The target, small ribosomal subunit protein uS19 from unclassified Mycoplasmatales: MSRSLKKELFINPKLKKKIDEYNKKIAELLKQGDEQKEIDKIYSNPIKVWSRSSTIYPEMIGFTIEIHKGKGFTKRQITQNMVGHKLGVFSPTRKTGKKGKAGTH

The starting binder, a nanobody of 115 residues: EVQLVESGGGLVQTGDSLRLSCAASGSNSYPLFMAWFRQAPGKQRELVARVFGSPDTYYADFAKVRFTISRDTAKQTVYLQMSSLRPEDTAVYYCAVLSGPRLYWGQGTQVTVSS

Computed backbone of the complex, before any changes:
Amino acid sequence: MSRSLKKELFINPKLKKKIDEYNKKIAELLKQGDEQKEIDKIYSNPIKVWSRSSTIYPEMIGFTIEIHKGKGFTKRQITQNMVGHKLGVFSPTRKTGKKGKAGTH
Amino acid sequence: EVQLVESGGGLVQTGDSLRLSCAASGSNSYPLFMAWFRQAPGKQRELVARVFGSPDTYYADFAKVRFTISRDTAKQTVYLQMSSLRPEDTAVYYCAVLSGPRLYWGQGTQVTVSS
């Protein structure tokens, strides 16, 4: 239950506002039905997020998020099994290539 | 992928009530957006009602007073309670679910309201 949305989990307000805005646009597109192409465009439009501590919540599923990592961003499409985790988990700030000696374990 | 099964349609008289159900199954998706549409013969499909998130509901103008959408998230099931039915409500009612970026449709359930 650690990724439950029942408690006061942090979600950056700008991120939440953007997600709400996009879902409202999707709801308007659905009034006509058969708008999969236009819905795809909204989900694929990347949202840049500096707040690595934001918790991923169900309404984010499907959206494309660019998660800050110091220099640059990591792009991720949000999936169901990411819900409850912090965004920063999916945008490591350190390349594993620096640890190319991992085969020594 | 998500599969949708509608039920609860049928033939009723003006003034009757019906409760439509739509069960979503498959891929363990969390359905973000669940909705009912309807299509009468010779007309375009139109939104009846939808529920989204925690929870945000919307109703078409013709449905605001007489219809209620609800959801059982544990069963991944959406309902449409229809009251005071009229002949103009006669249509095939479709369930729609948006799971992530993908929109899924049921095959529809017929509602016929006789005068």

The site was largely helical. One side offered target N23, K24, I26 and A27, followed by a loop from L30 to D34. The remainder included target Q36, I39, D40, Y43 and S44, a patch formed by P58, E59, I61 and G62, and Q77 and Q80. Numbering ran sequentially along each chain, with no antibody scheme. Every structure and binding outcome here came from computation, and nothing was measured.

At the start, the binder's CDR1 reached target P58, E59 and Q80 as well as A27 and L30. CDR2 met target N23 and A27, CDR3 met L30, Q36 and Y43, and the framework rested on K31 and G33. Each step modified the parent, meaning the best design so far.

Step 1 paired the swaps F52M and G100M, and the prediction was strongly unfavorable. In the parent, binder F52 lay against target N23, while G100 in CDR3 grazed target Y43, I61 and G62. The variant could not be placed reliably, so its contacts were unknown. Glycine takes little room and permits unusual backbone angles, and methionine may have crowded or reshaped the loop.

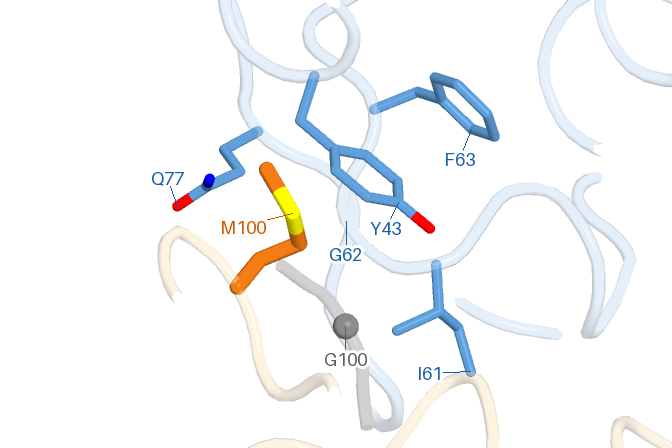
G100M near target Y43, I61 and G62, with the old side chain gray, the new one orange and target residues blue. Throughout, dashed lines are the polar contacts of just the one model drawn; the text counts only contacts that most of the models share.

When step 2 introduced F52M with P101R, what we saw was tighter predicted binding. Binder M52 gave up the contact with target N23. R101 kept proline's backbone hydrogen bond to target Q36 and its packing against Y43, and added hydrogen bonds to target S44, T64 and the backbones of Y43 and G62. It also lay against target G62 and Q77. Arginine's long reach and several hydrogen bond donors plausibly suited this polar surface, although the swap was not tested alone. This variant became the parent.

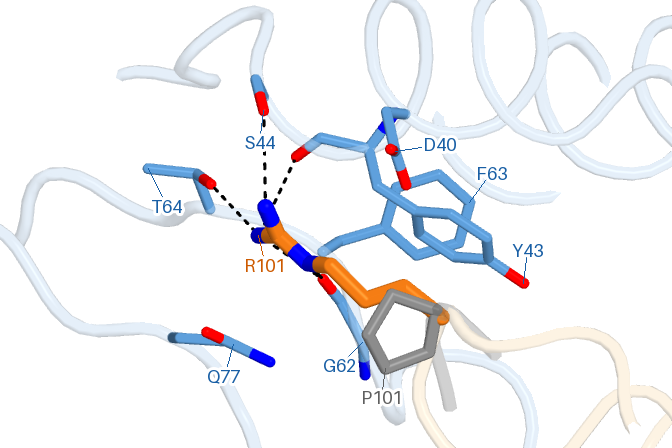
P101R among target Y43, S44, G62, T64 and Q77.

So here was the deal with step 3, which combined F33I, Y58D, L98I and L103I: it was predicted to bind worse. Binder position 33 lost target L30, and position 58 lost target K31. In exchange, I98 reached target L30, and I103 spread onto target E35, Q36 and I39. Broader packing in CDR3 thus did not guarantee an improvement, and the parent stayed.

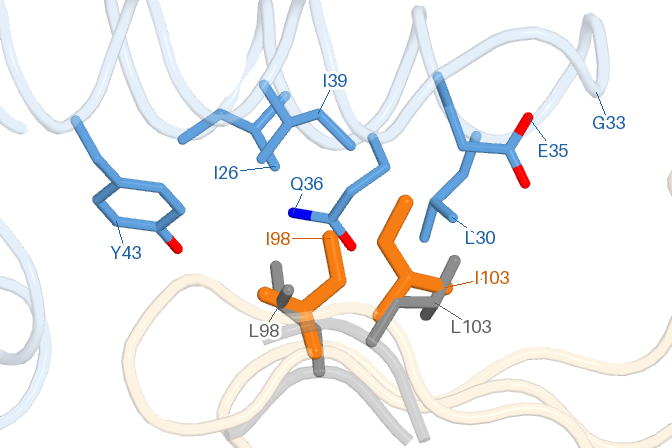
L103I and L98I beside target L30, Q36, I39 and Y43.

In step 4, the affinity of the L32F, F33Y, Y58V and L103Y variant was estimated to be lower than the parent's. Binder F32 added target P58 and I61, and Y103 gained a hydrogen bond to target Y43. However, Y33 lost target I26 and A27, keeping only L30, and V58 let go of target K31. Those losses may have outweighed the new aromatic contacts.

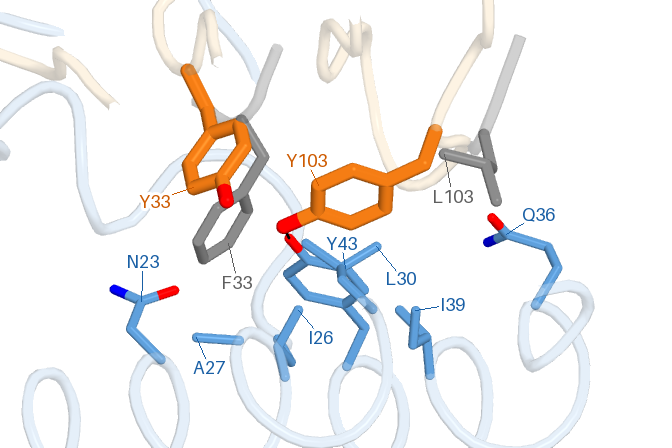
L103Y and F33Y with target I26, A27, L30 and Y43.

Step 5 brought Y30Q, L32T and R101V, with a markedly unfavorable computed result. Binder Q30 lost tyrosine's contacts with target P58, I61 and Q80, and T32 lost target E59. V101 preserved the backbone bond to target Q36, but valine's side chain could not replace arginine's hydrogen bonds. The binder also shifted on the target, perhaps because two loops had lost their grip together.

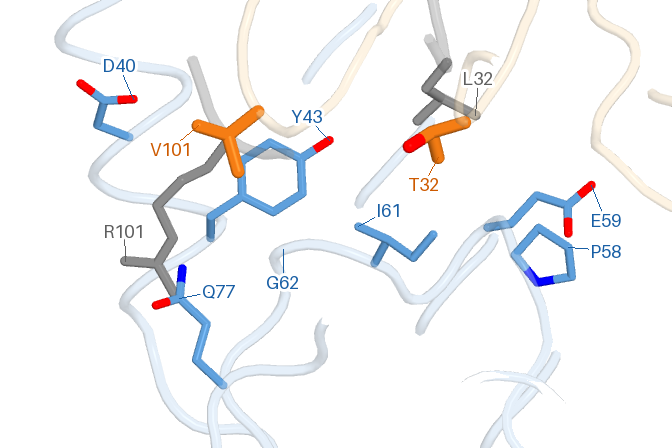
R101V and L32T near target Y43, E59, I61 and G62.

Introducing S29V, Y30T, Y58F and L103E in step 6 gave much looser predicted binding. No dependable arrangement of the complex emerged. In the parent, binder Y30 had covered target P58 and I61, and L103 had rested on target L30. Shrinking the first and charging the second could have spoiled both nonpolar contacts, but no single swap could be blamed.

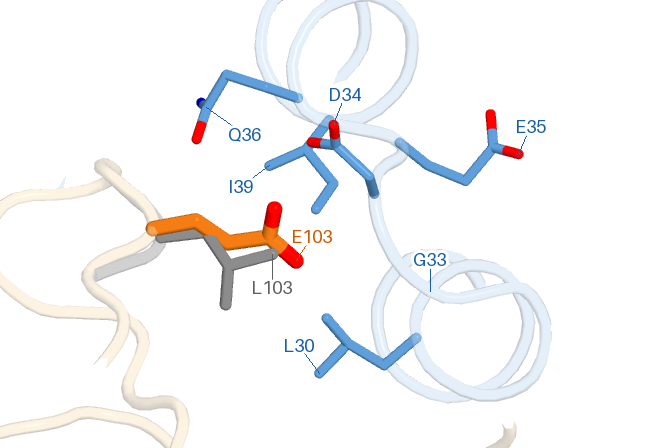
L103E, with the variant overlaid on the parent's pose, near target L30, E35 and Q36.

With F33I, G53S and S54T in step 7, the story was this: the variant bound better in the model. Binder I33 covered target I26, A27 and L30, as phenylalanine had. S53 supplied a hydroxyl and gained a hydrogen bond to target E59, while T54 made no lasting contact. Elsewhere, binder L32 and M52 reached target N23, and M52 also met target A27, although L98 lost target Y43 and R101 lost its bond to target T64. All three swaps were carried forward. F33I had also appeared in step 3, a reminder that a group's outcome need not apply to each member.

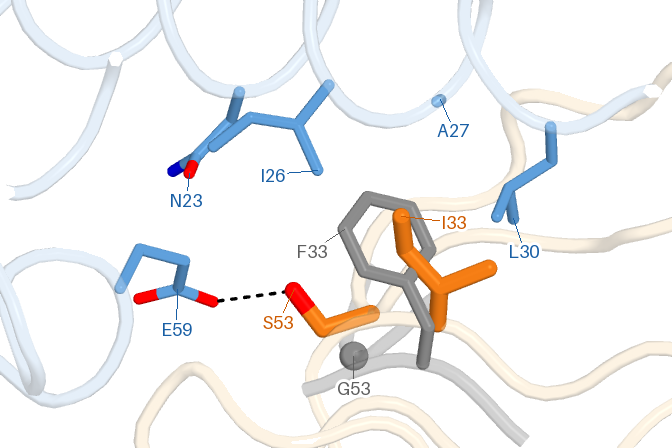
F33I and G53S beside target I26, A27, L30 and E59.

For R50M, M52H, R102H and L103H in step 8, estimated affinity fell far below the parent's. Binder M50 only brushed target A27, and H52 left target N23 and A27 for E59. H102 lost a marginal contact, while H103 kept target L30 but lost the backbone bond to target Q36. The whole binder moved, and S29 lost its bond to target Q80. Side-chain swaps could evidently disturb backbone contacts, even in an unedited loop.

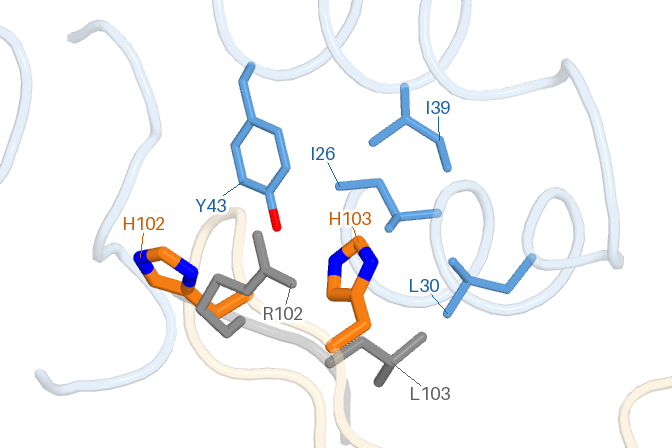
L103H and R102H near target I26, L30, I39 and Y43, with the parent overlaid on the new pose.

Step 9 combined S29G, Y30F, T57I and Y58K, and the prediction was favorable. Binder G29 kept the bond to target Q80, which required only backbone. F30 covered target P58, E59 and I61, where the parent's tyrosine had met only P58, suggesting that the ring settled better without its hydroxyl. Binder M52 and D56 gained packing against target K24, and I57 stayed out of contact.

There were apparent costs too. Binder K58 and R50 sat near the like charges of target K31 and K24, respectively, and R101 lost a salt bridge to target D40. All four swaps entered the parent, though not all necessarily helped.

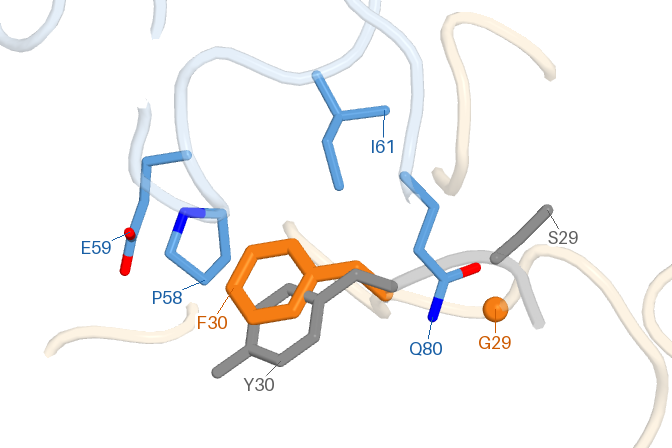
Y30F and S29G with target P58, E59, I61 and Q80.

Once step 10 introduced I33Y and R102N, we saw far looser modelled binding. Binder position 102 skimmed target Q36 both before and after. Y33, as in step 4, held target L30 but lost I26 and A27, so tyrosine probably fitted this nonpolar patch poorly. Binder R50 also lost target A27, and D56 lost its salt bridge to target K24.

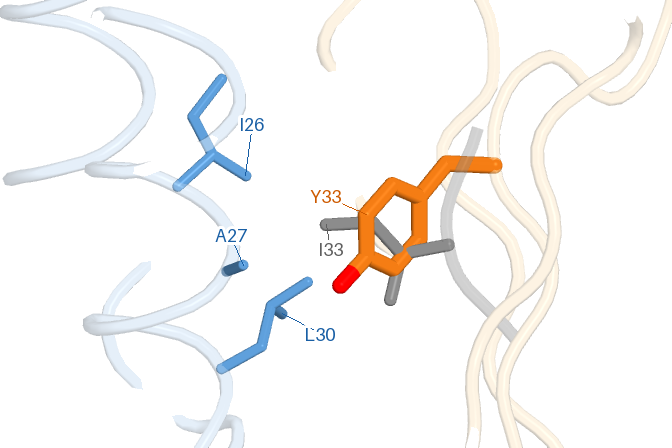
I33Y beside target I26, A27 and L30.

Here was the deal with N28Y, F30Y and R50A in step 11: the variant was expected to bind much worse. Neither binder Y28 nor A50 held a steady contact, so the packing of position 50 on target A27 was gone. Y30 hydrogen bonded to target E59 but packed only against P58, and G29 lost target Q80. Binder R101 regained its salt bridge to target D40, which was not enough to rescue the variant.

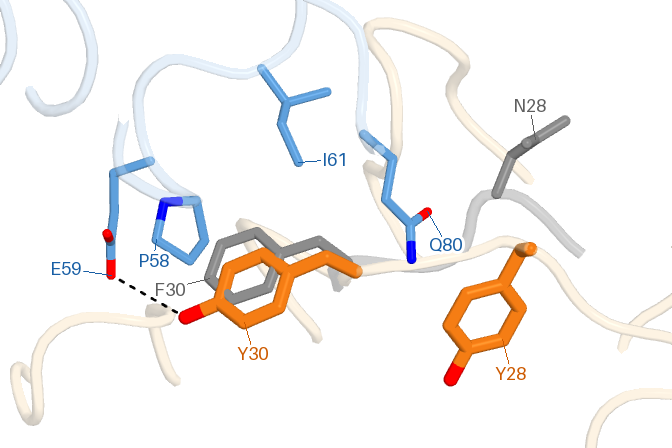
F30Y and N28Y near target P58, E59, I61 and Q80.

Step 12's variant, L32Y, S53D, D56Q and R101Y, had an estimated affinity far lower than the parent's. It had no trustworthy placement, leaving only the old contacts to reason from. Binder D53 put a negative charge where serine had bonded to target E59, Q56 removed the charge paired with target K24, and Y101 discarded arginine's bonding group. Y32 added bulk near target N23 and E59. Any of these might have contributed.

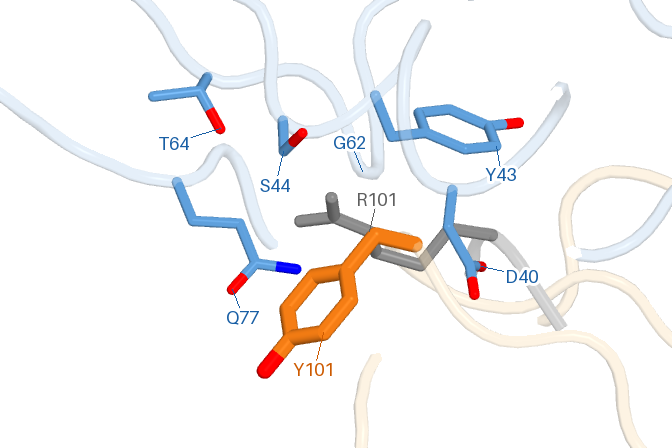
R101Y among target Y43, S44, G62 and Q77.

Step 13 tried F30Y, R50Y and D56E against the target: unfavorable, by prediction. Binder Y30 again traded packing on target E59 and I61 for a hydrogen bond to E59. Y50 kept target A27 and removed the like charge near target K24, but E56 lost the salt bridge to that lysine. Glutamate has aspartate's charge with a longer chain, so geometry may have mattered as well as charge.

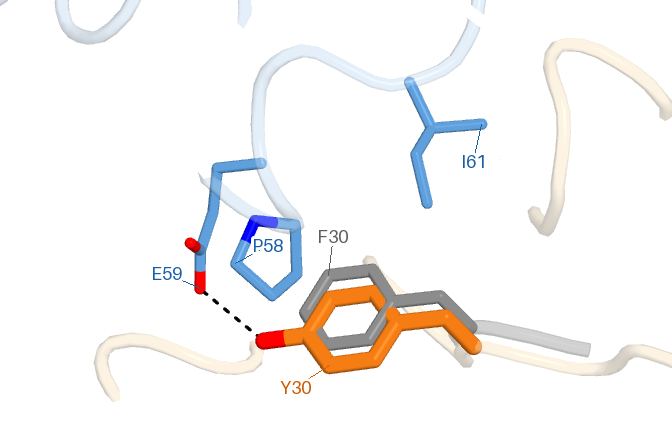
F30Y beside target P58, E59 and I61.

Putting in G29N, F30M, R50L and S53Y at step 14 led to much looser computed binding. Binder M30 bonded to target Q80 through its backbone but lost the ring's packing, while N29 picked up target I61. L50 met target A27 and L30, and Y53 exchanged the hydrogen bond to target E59 for one to N23. Framework F37 came away from target Q32 and G33. The new contacts apparently did not replace what CDR1 and the framework had lost.

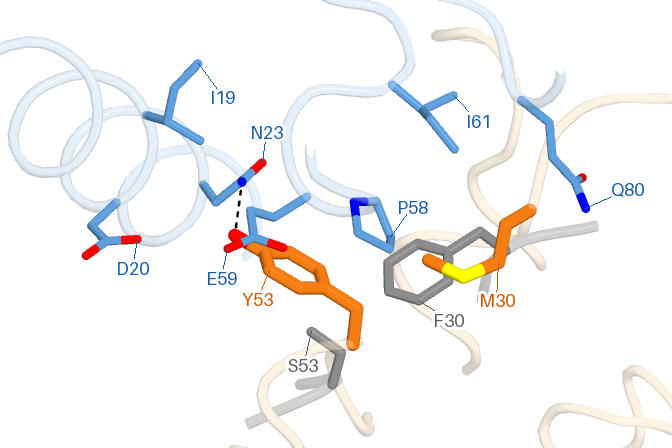
F30M and S53Y with target N23, P58, E59, I61 and Q80.

As for R50K and M52L in step 15, the variant was predicted to bind worse. Binder K50 hydrogen bonded to the backbones of target A27 and L30, in place of arginine's packing. L52 kept target A27 but lost N23 and K24, and binder D56 lost its salt bridge to target K24. Even these conservative swaps seemed to weaken CDR2's hold on the helix.

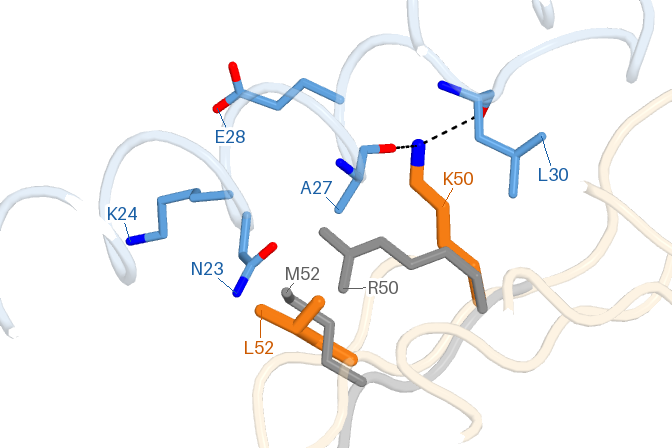
R50K and M52L near target N23, K24, A27 and L30.

In step 16, F30N, I33F and G100Y gave an affinity estimated to be far below the parent's. Binder N30 made no stable contact, and F33 lost target I26. Y100 reached target I61, but binder G29 lost target Q80 and L32 lost target E59. Removing the ring at position 30 may have unsettled its CDR1 neighbors, and the parent was retained.

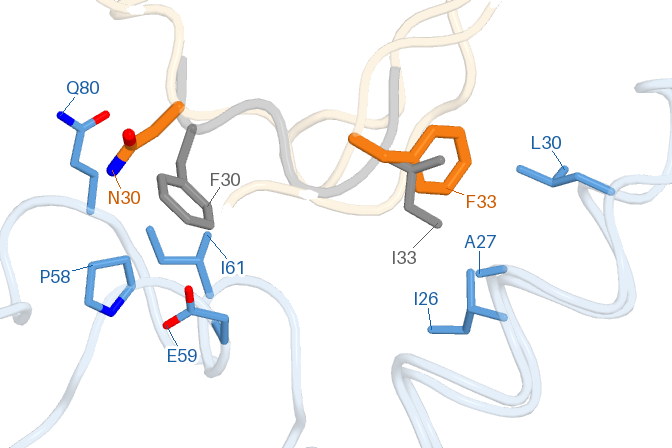
I33F and F30N with target I26, A27, L30, P58 and I61.

The best design was therefore the one from step 9, predicted to bind far better than the start. It carried S29G, Y30F, F33I, F52M, G53S, S54T, T57I, Y58K and P101R.

Its sequence: EVQLVESGGGLVQTGDSLRLSCAASGSNGFPLIMAWFRQAPGKQRELVARVMSTPDIKYADFAKVRFTISRDTAKQTVYLQMSSLRPEDTAVYYCAVLSGRRLYWGQGTQVTVSS

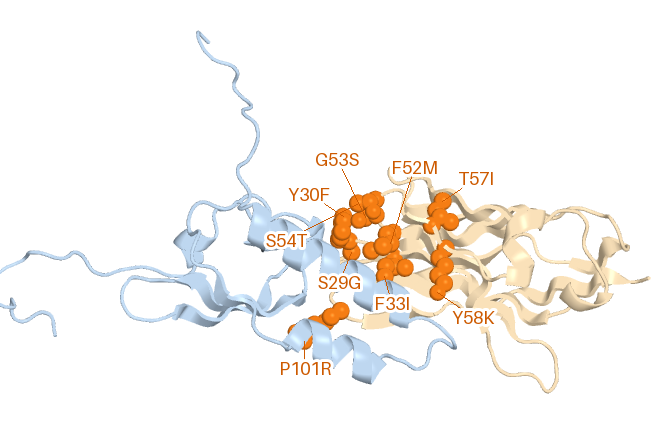
The whole final complex, with the target pale blue, the binder pale orange and side chains that differ from the start as orange spheres.

What did this target want from a binder? In CDR1, the predictions favored phenylalanine at position 30 over target P58, E59 and I61, and a nonpolar side chain such as isoleucine at 33 against target I26, A27 and L30. In CDR2, they favored arginine at 50 on target A27, flexible methionine at 52 along the same helix, a small hydrogen bond donor at 53 for target E59, and aspartate at 56 for target K24. In CDR3, they favored arginine at 101, reaching target Y43, S44, G62 and Q77. Backbone bonds from binder 29 to target Q80 and from binder 101 and 103 to target Q36 supported these contacts, as did the framework along target K31 to G33.

The predictions argued against tyrosine at binder 33, losing the ring at 30, methionine or tyrosine in place of G100, and replacing L32, R50, D56, R101 or L103. Because swaps always came in groups, each preference remained an inference. Overall, the favored designs added contacts while keeping all three loops engaged.